Binder recognition of the bacterial protein ApaG

The target is ApaG, a bacterial protein annotated as a Co2+/Mg2+ efflux protein.

Target sequence: MSSSDSDKPSTVPDAMAIHVRPEYAAEHSDPAAWRYVFVYHITIENVGTETAQLFWRHWLIHDPVAGDQEVEGAGVVGQSPVLRPGDSHRYNSFCVLRGPTGHMEGFYHFRRQDGSVFRASIPRFHFNAPPEAVGMLFN

The binding site consists mostly of beta strands, with adjoining loops and a short helical stretch. The strand running from Asn92 to Leu97 offers backbone groups for hydrogen bonding and, with Val37 and Val39, a nonpolar surface. Charged residues, including Glu23, Glu27, Arg35, Arg57 and Arg98, also lie in the site.

The binder is a 63-residue miniprotein with three helices.

Starting sequence: QKFKFVLPSDDSEESLKRRIKVAFKIVKEMIKQGVSKKEIRKLLNEFGVADPSVLYEEAKKAQ

This is the structural model for those sequences.
């Protein structure tokens, strides 16, 4: 471990740029039954200089009604993409919450060609069911 | 177990909508087949479904 790691500022960019677009999935939700389905669309871009393979994901999920969950596993939706500098990987998935709000955050784990491993932070993103979706209970 | 998870060929909302419906259907079928809650949650996790416990409970209610 280099000595520079102990002094680096918390804002140092990761080698992977991760963008998330969350959305409420009204057609799969049933607020009267406390079922709120949210989808998320993720783009992972290698903005570094080395090829790396995504092999593990780690999610921290906050559901203010059902409580917190920690989920981890191999790859993303059955894939472990290899990203060369400038490559992107896109995928989507979904989360089922008991509440109309919540958030997710976590890490992807990558392996470089030399076998070394690093984590890329997934910045917290928020789920919000719109007000009219909550009002759909009386329909 | 012989359940096959559908991998998205694109990131369209229509593909995702089908995957959500299929996920609930597959969990209902696994429950009917006697697959344990633990095994079902493990498979949902491998499929990339966040918070698989809530999905399991919703699929179970539809029994």
């Amino acid at each position: 471990m280099s000595s520079s790691d102990s002094d680096k500022p918390s804002t140092v960019p990761d080698a992977m740029a991760i963008h998330v677009r969350p959305e409420y999935a009204a057609e799969h939700s049933d607020p009267a039954a406390w079922r709120y389905v949210f989808v998320y669309h993720i783009t992972i871009e290698n903005v570094g200089t080395e090829t790396a393979q995504l092999f593990w994901r780690h999610w921290l999920i906050h559901d203010p009604v059902a409580g917190d969950q920690e989920v981890e596993g191999a790859g993303v939706v059955g894939q472990s993409p290899v990203l060369r500098p400038g490559d992107s990987h896109r995928y989507n998935s979904f989360c089922v919450l008991r509440g109309p709000t919540g958030h997710m955050e976590g890490f992807y784990h990558f392996r470089r060609q030399d076998g070394s491993v690093f984590r890329a932070s997934i910045p917290r993103f928020h789920f919000n069911a719109p007000p009219e979706a909550v009002g759909m209970l009386f329909n | 177990q012989k359940f096959k998870f559908v991998l998205p060929s694109d990131d369209s909302e229509e593909s995702l909508k089908r995957r959500i419906k299929v996920a609930f259907k597959i969990v209902k079928e696994m429950i009917k087949q006697g697959v344990s809650k633990k095994e079902i949650r493990k498979l949902l996790n491998e499929f990339g479904v966040a918070d698989p416990s809530v999905l399991y409970e919703e699929a179970k209610k539809a029994q």

All structures and outcomes here are computed, and none has been measured in an assay. Each mutant is made from the best design so far and compared with it, beginning with the starting design. Every mutation is in the binder.

1. I20L changes a residue in the first helix, where Ile20 packs against the target's His28, Val37 and Phe94. The I20L form is predicted to grip the target far less tightly, and it is set aside. No reliable bound structure emerges, so its contacts cannot be read. Leucine is the same size as isoleucine but branches farther from the backbone, which suggests that this patch selects for shape as well as hydrophobicity.

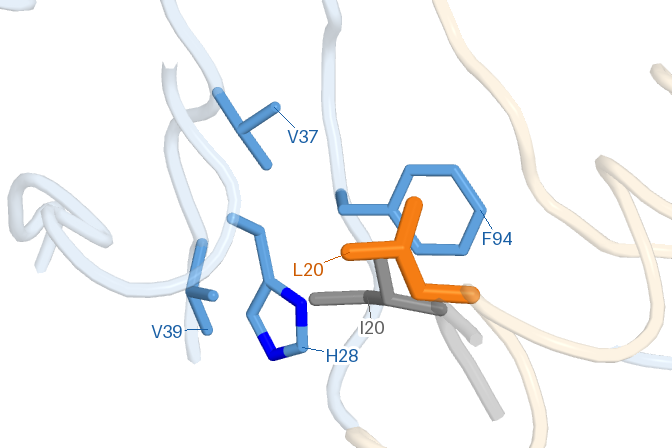
Close-up of I20L with the target's His28, Val37, Val39 and Phe94, showing the old side chain in gray, the new one in orange and target residues in blue. In every panel, a dashed line is a polar contact in that particular model; the text goes by what most predictions agree on, which may be fewer bonds.

2. D10S alters the loop before the first helix, where Asp10 makes no lasting contact with the target. In terms of predicted binding, D10S is a step backward, and Asp10 stays. This mutant also cannot be placed on the target with confidence. The contacts do not explain the loss, although the aspartate may help to shape its loop.

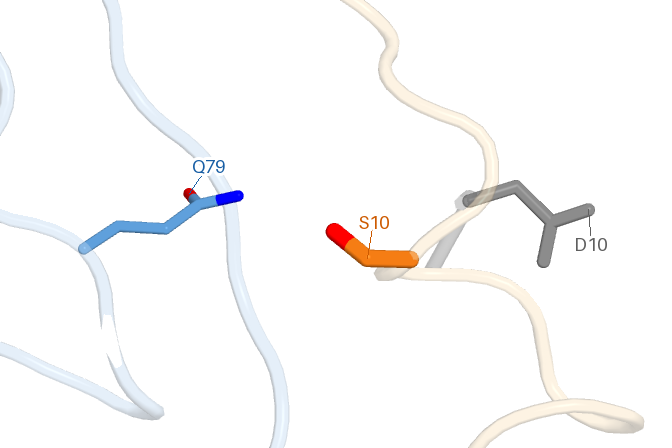
Close-up of D10S with the target's Gln79.

3. E13A removes a negative charge from the first helix, where Glu13 lies near the target's similarly charged Glu23. The computed binding call is essentially no change, and the mutation is not kept. Ala13 has no persistent target contact. Any repulsion between the glutamates apparently costs little, perhaps because water screens it.

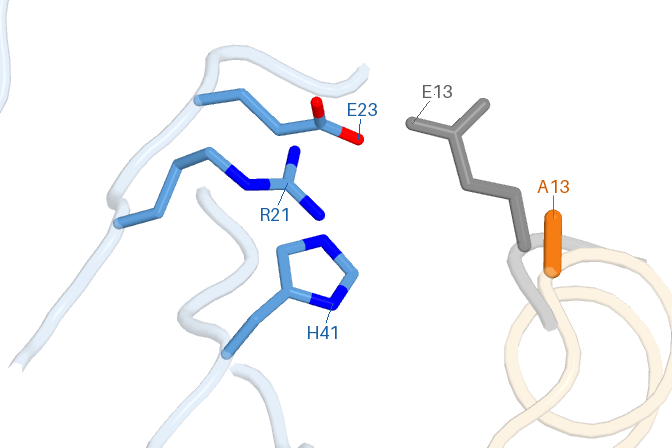
Close-up of E13A with the target's Arg21, Glu23 and His41.

4. V49L enlarges Val49, which rests on the target's Phe94 from the loop between the second and third helices. The V49L form is predicted to hold the target about as tightly, and Val49 is retained. Leu49 still meets Phe94, and the binder's Asp11 gains contact with the target's Tyr91. However, the binder's Ala50 loses its backbone hydrogen bond to Phe94, and its Leu55 leaves Phe94 and Val96. The larger side chain seems to fit at the price of shifting its neighbors.

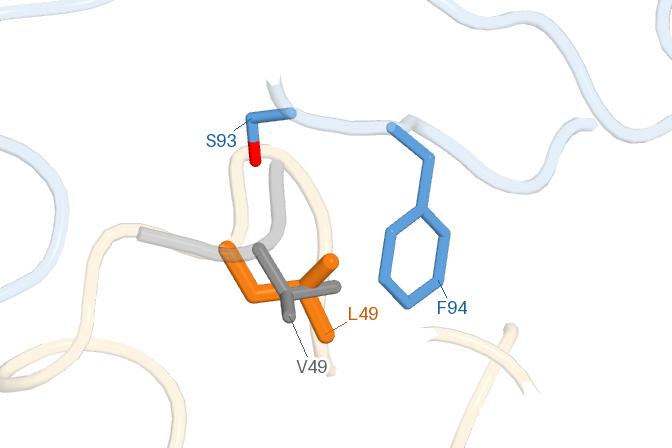
Close-up of V49L with the target's Ser93 and Phe94.

5. K61E reverses a charge in the third helix, where Lys61 sits close to the target's positively charged Arg98. For predicted binding, K61E is an improvement, and this mutant becomes the best design so far. Glu61 forms a salt bridge with Arg98, and turning repulsion into attraction is the likely source of the gain. The packing also adjusts: the binder's Pro52 reaches the target's Val71, its Val54 trades Arg98 for Leu97, and its Glu58 no longer packs against Arg98.

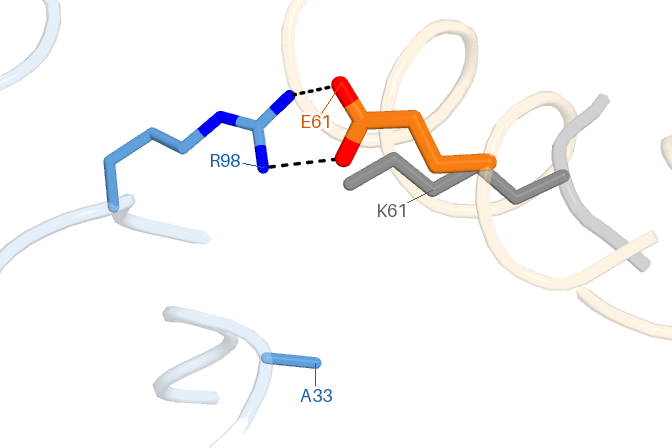
Close-up of K61E with the target's Ala33 and Arg98.

6. D11K reverses a charge in the loop before the first helix. In the best design so far, Asp11 forms a salt bridge with the target's Arg90, and its backbone hydrogen bonds to the target's Asn92. The computed call is a large loss of binding, so Asp11 stays. No dependable arrangement of the complex is found. Lysine would break the salt bridge and bring a positive charge toward Arg90, plausibly unsettling the loop.

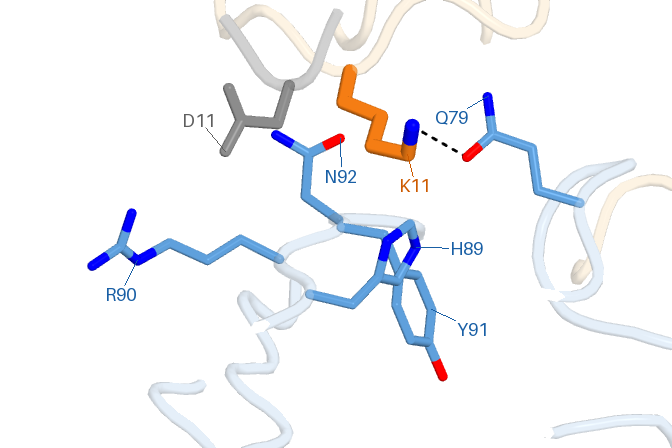
Close-up of D11K with the target's Gln79, His89, Arg90, Tyr91 and Asn92.

7. E13R places a positive charge in the first helix, replacing the glutamate near the target's Glu23. The E13R form is expected to grip the target less tightly and is dropped. Arg13 does form a salt bridge with Glu23, and the binder's Glu58 again packs against the target's Arg98, so the contacts do not account for the decline. Together with E13A, this suggests that matching the charge of Glu23 has little to offer.

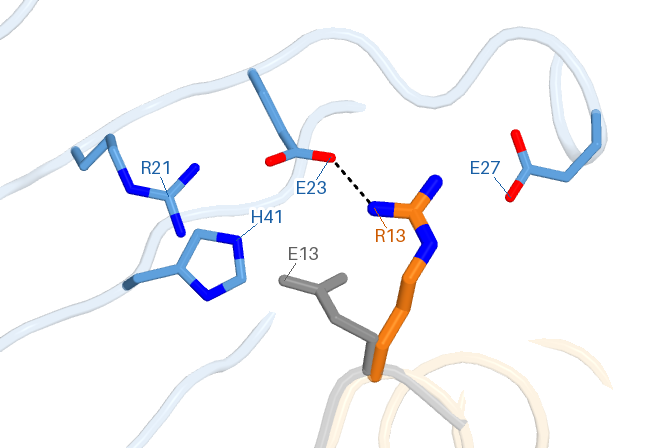
Close-up of E13R with the target's Arg21, Glu23, Glu27 and His41.

8. N45W puts a large aromatic group in the second helix. Asn45 hydrogen bonds to the target's Arg57 through both backbone and side chain, and also to the backbone of the target's Glu72. In predicted binding, N45W falls behind the best design so far and is not kept. Trp45 preserves the backbone bond and lies against the target's Arg57, Trp59, Val71, Glu72 and Gly73, but the side-chain hydrogen bonds disappear. The binder's Ala50, Pro52 and Leu55 also lose contact with the target's Cys95, Val71 and Val96, respectively. Broader packing apparently cannot replace the directed bonds of the small amide.

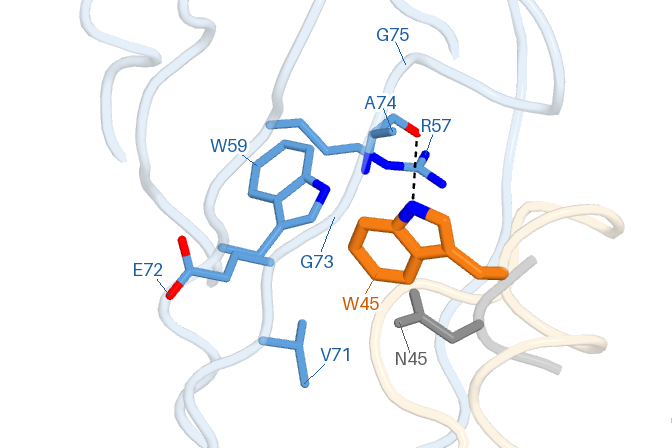
Close-up of N45W with the target's Arg57, Trp59, Val71, Glu72 and Gly73.

9. D51N neutralizes a residue in the loop before the third helix. Asp51 packs against the target's Ile61 and Gln69, and in the starting design it lies near the target's Asp63. The computed binding call is a gain, and D51N is carried forward alongside K61E. Asn51 keeps the Ile61 contact, leaves Gln69 and hydrogen bonds to the backbone of the target's Val96. An amide can donate a hydrogen bond where a carboxylate cannot, and it avoids repulsion from Asp63; either effect may contribute.

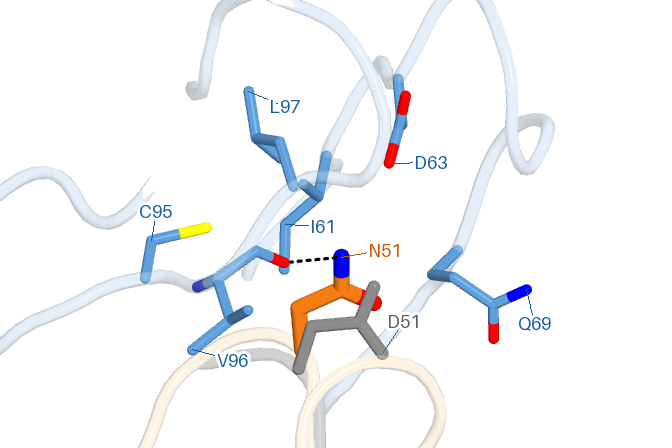
Close-up of D51N with the target's Ile61, Asp63, Gln69 and Val96.

10. N45E puts an acid in the second helix in place of the asparagine that bonds to the target's Arg57 and the backbone of Glu72. The N45E form is predicted to hold the target much less tightly, so Asn45 remains. Glu45 keeps the backbone bond to Arg57 and touches the target's Val71, but it forms no salt bridge with the arginine. As with tryptophan, the missing side-chain hydrogen bonds are the probable cause.

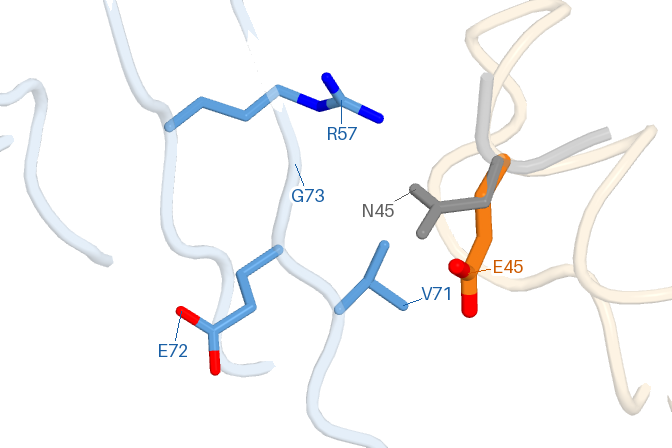
Close-up of N45E with the target's Arg57, Val71, Glu72 and Gly73.

11. E46I makes the next position in the second helix nonpolar, where Glu46 only grazes the target's Gly78. In terms of predicted binding, E46I is a long step backward, and it is discarded. Ile46 has no stable target contact. The binder's Glu58 gains a salt bridge with the target's Arg35, while its Pro8, Ile20 and Phe24 lose their packing against the target's Val77, Val37 and Val96, respectively. These distant losses may underlie the result, but nothing at position 46 explains them.

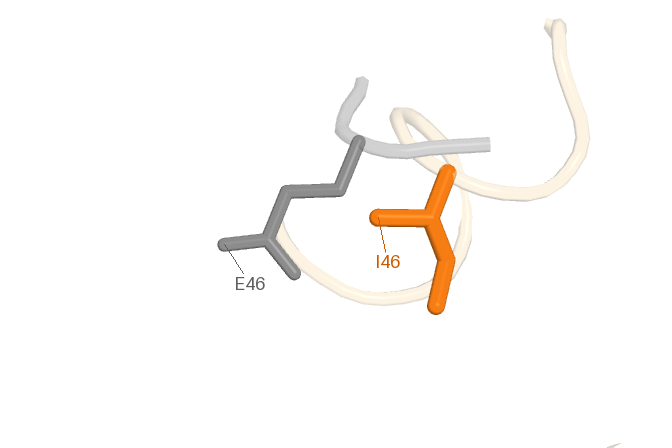
Close-up of E46I, with no target residue near enough to be drawn.

12. E58V replaces an acid in the third helix with a small nonpolar residue. Glu58 packs against the target's Arg35 and forms a salt bridge with Arg98. The predicted effect on binding is a gain, and E58V joins D51N/K61E in the best design so far. Val58 packs against both arginines, and the binder's Val54 regains contact with Arg98. Arginine has a hydrocarbon stem and a flat face that can accept nonpolar neighbors. With the binder's Glu61 already pairing with Arg98, packing may be worth more here than another charge.

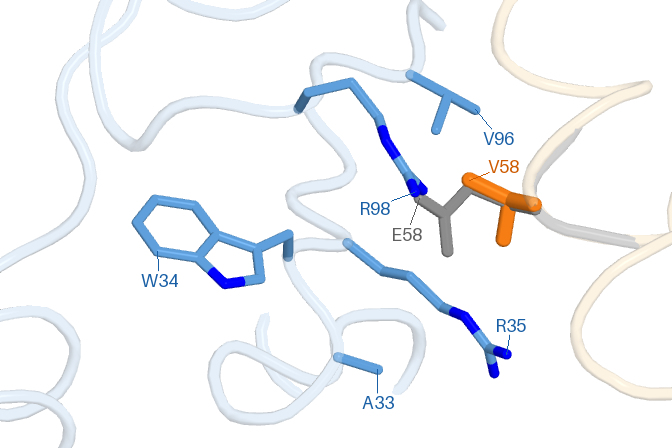
Close-up of E58V with the target's Ala33, Trp34, Arg35, Val96 and Arg98.

13. N45E is now made in the D51N/E58V/K61E design, where Asn45 has the same hydrogen bonds to the target's Arg57 and Glu72. This form is predicted to grip the target less tightly, though the drop is smaller than before, and it is not kept. Glu45 again makes only the backbone bond to Arg57 and a contact with the target's Val71. The repetition supports the inference that this spot suits the length and bonding pattern of asparagine.

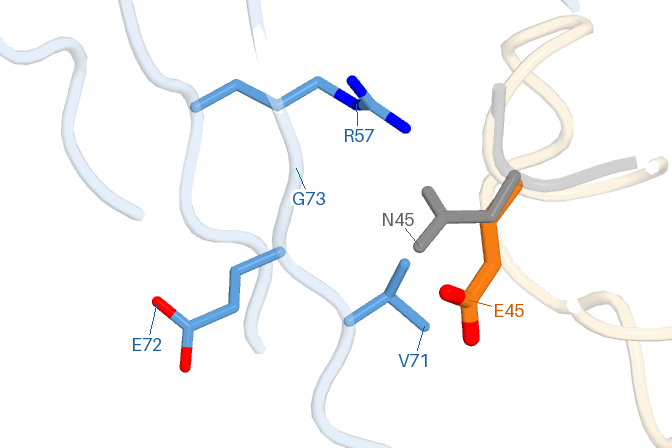
Close-up of N45E in the D51N/E58V/K61E design, with the target's Arg57, Val71, Glu72 and Gly73.

14. K21S shortens a side chain in the first helix, where Lys21 lies against the target's His28. For predicted binding, K21S is neither a clear gain nor a clear loss, and Lys21 stays. Ser21 hydrogen bonds to His28, while the binder's Lys17 takes up packing against the same histidine. The new contacts seem roughly to replace the old one.

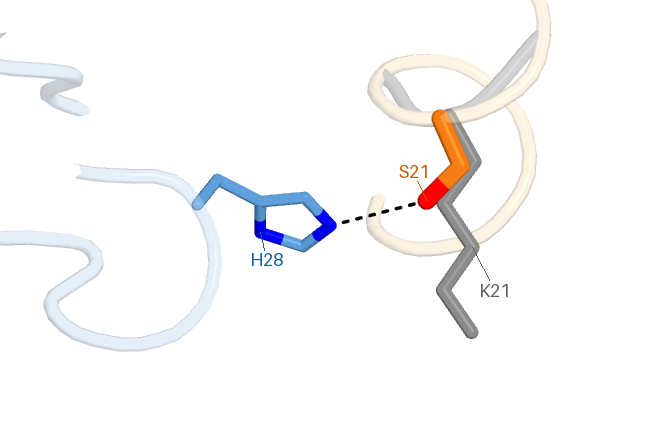
Close-up of K21S with the target's His28.

15. E46I is also made in the D51N/E58V/K61E design, where Glu46 still just brushes the target's Gly78. The computed binding call is little or no change, and the mutation is not adopted. Ile46 makes the same marginal contact, and the rest of the interface holds. The contrast with mutant 11 suggests that the earlier loss depends on the surrounding design, or on uncertainty in the prediction, more than on a direct role for Glu46.

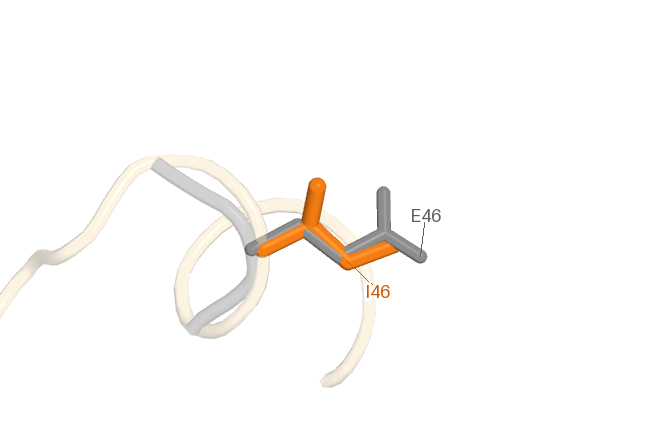
Close-up of E46I in the D51N/E58V/K61E design, with no target residue near enough to be drawn.

16. V54M lengthens a nonpolar side chain in the third helix, where Val54 packs against the target's Val96, Leu97 and Arg98. The V54M form is expected to hold the target about as tightly, and Val54 is retained. Met54 keeps Val96 and Arg98 but loses Leu97. The binder's Lys21, Phe24 and Val58 also lose contact with the target's His28, Val96 and Arg98, respectively. The flexible methionine appears to be accommodated without improving the fit.

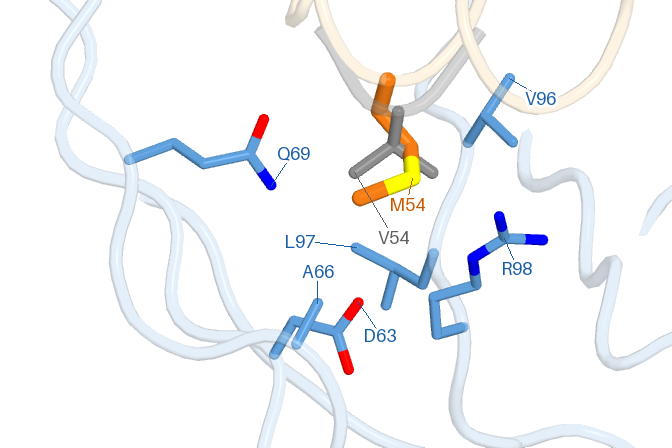
Close-up of V54M with the target's Asp63, Ala66, Gln69, Val96, Leu97 and Arg98.

17. K2I changes a residue near the binder's amino terminus, where Lys2 has no regular contact with the target. In terms of predicted binding, K2I is about level with the best design so far, and it is not kept. Ile2 likewise makes no lasting contact, which probably explains why the change matters so little.

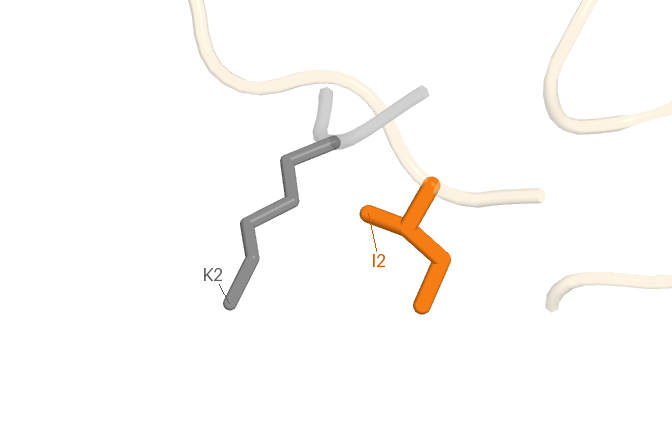
Close-up of K2I with the old binder laid onto the new pose and no target residue near enough to be drawn.

The best design overall is D51N/E58V/K61E. It is predicted to bind far better than the starting design, and its interface is modelled with confidence.

Final sequence: QKFKFVLPSDDSEESLKRRIKVAFKIVKEMIKQGVSKKEIRKLLNEFGVANPSVLYEVAKEAQ

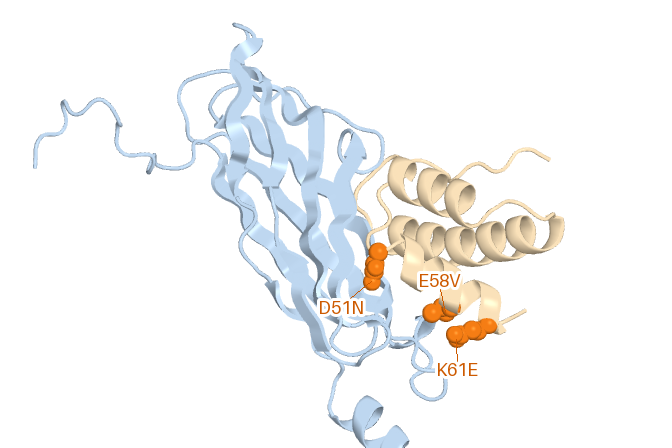
The whole final complex, with the target in pale blue, the binder in pale orange and the side chains that differ from the start as orange spheres.

The predictions favor a binder that covers the target's nonpolar strand surface with closely fitting side chains. Binder residues Leu16, Ile20, Phe24, Val49, Val54 and Leu55 together cover the target's Val37, Val39, Phe94, Val96 and Leu97, although Leu16, Phe24 and Leu55 are not tested by mutation. Position 20 favors isoleucine over leucine, while positions 49 and 54 tolerate larger nonpolar residues without benefit.

Around this core, the predictions favor precise polar contacts. The binder's Gly48 and Ala50 use their backbones to bond to the target's Ser93 and Phe94. Asparagine suits position 45, for the target's Arg57 and Glu72 backbone, and position 51, for the Val96 backbone. Acids suit position 11, opposite the target's Arg90, and position 61, opposite Arg98, whereas position 58 does better with valine against Arg35 and Arg98.

The changes to avoid, on these predictions, are lysine at binder positions 11 and 61, arginine at 13, tryptophan or glutamate at 45, and serine in place of Asp10. The substitutions tried at positions 2, 21 and 46 bring no advantage. A new salt bridge or a broader contact does not by itself ensure better predicted binding to this target.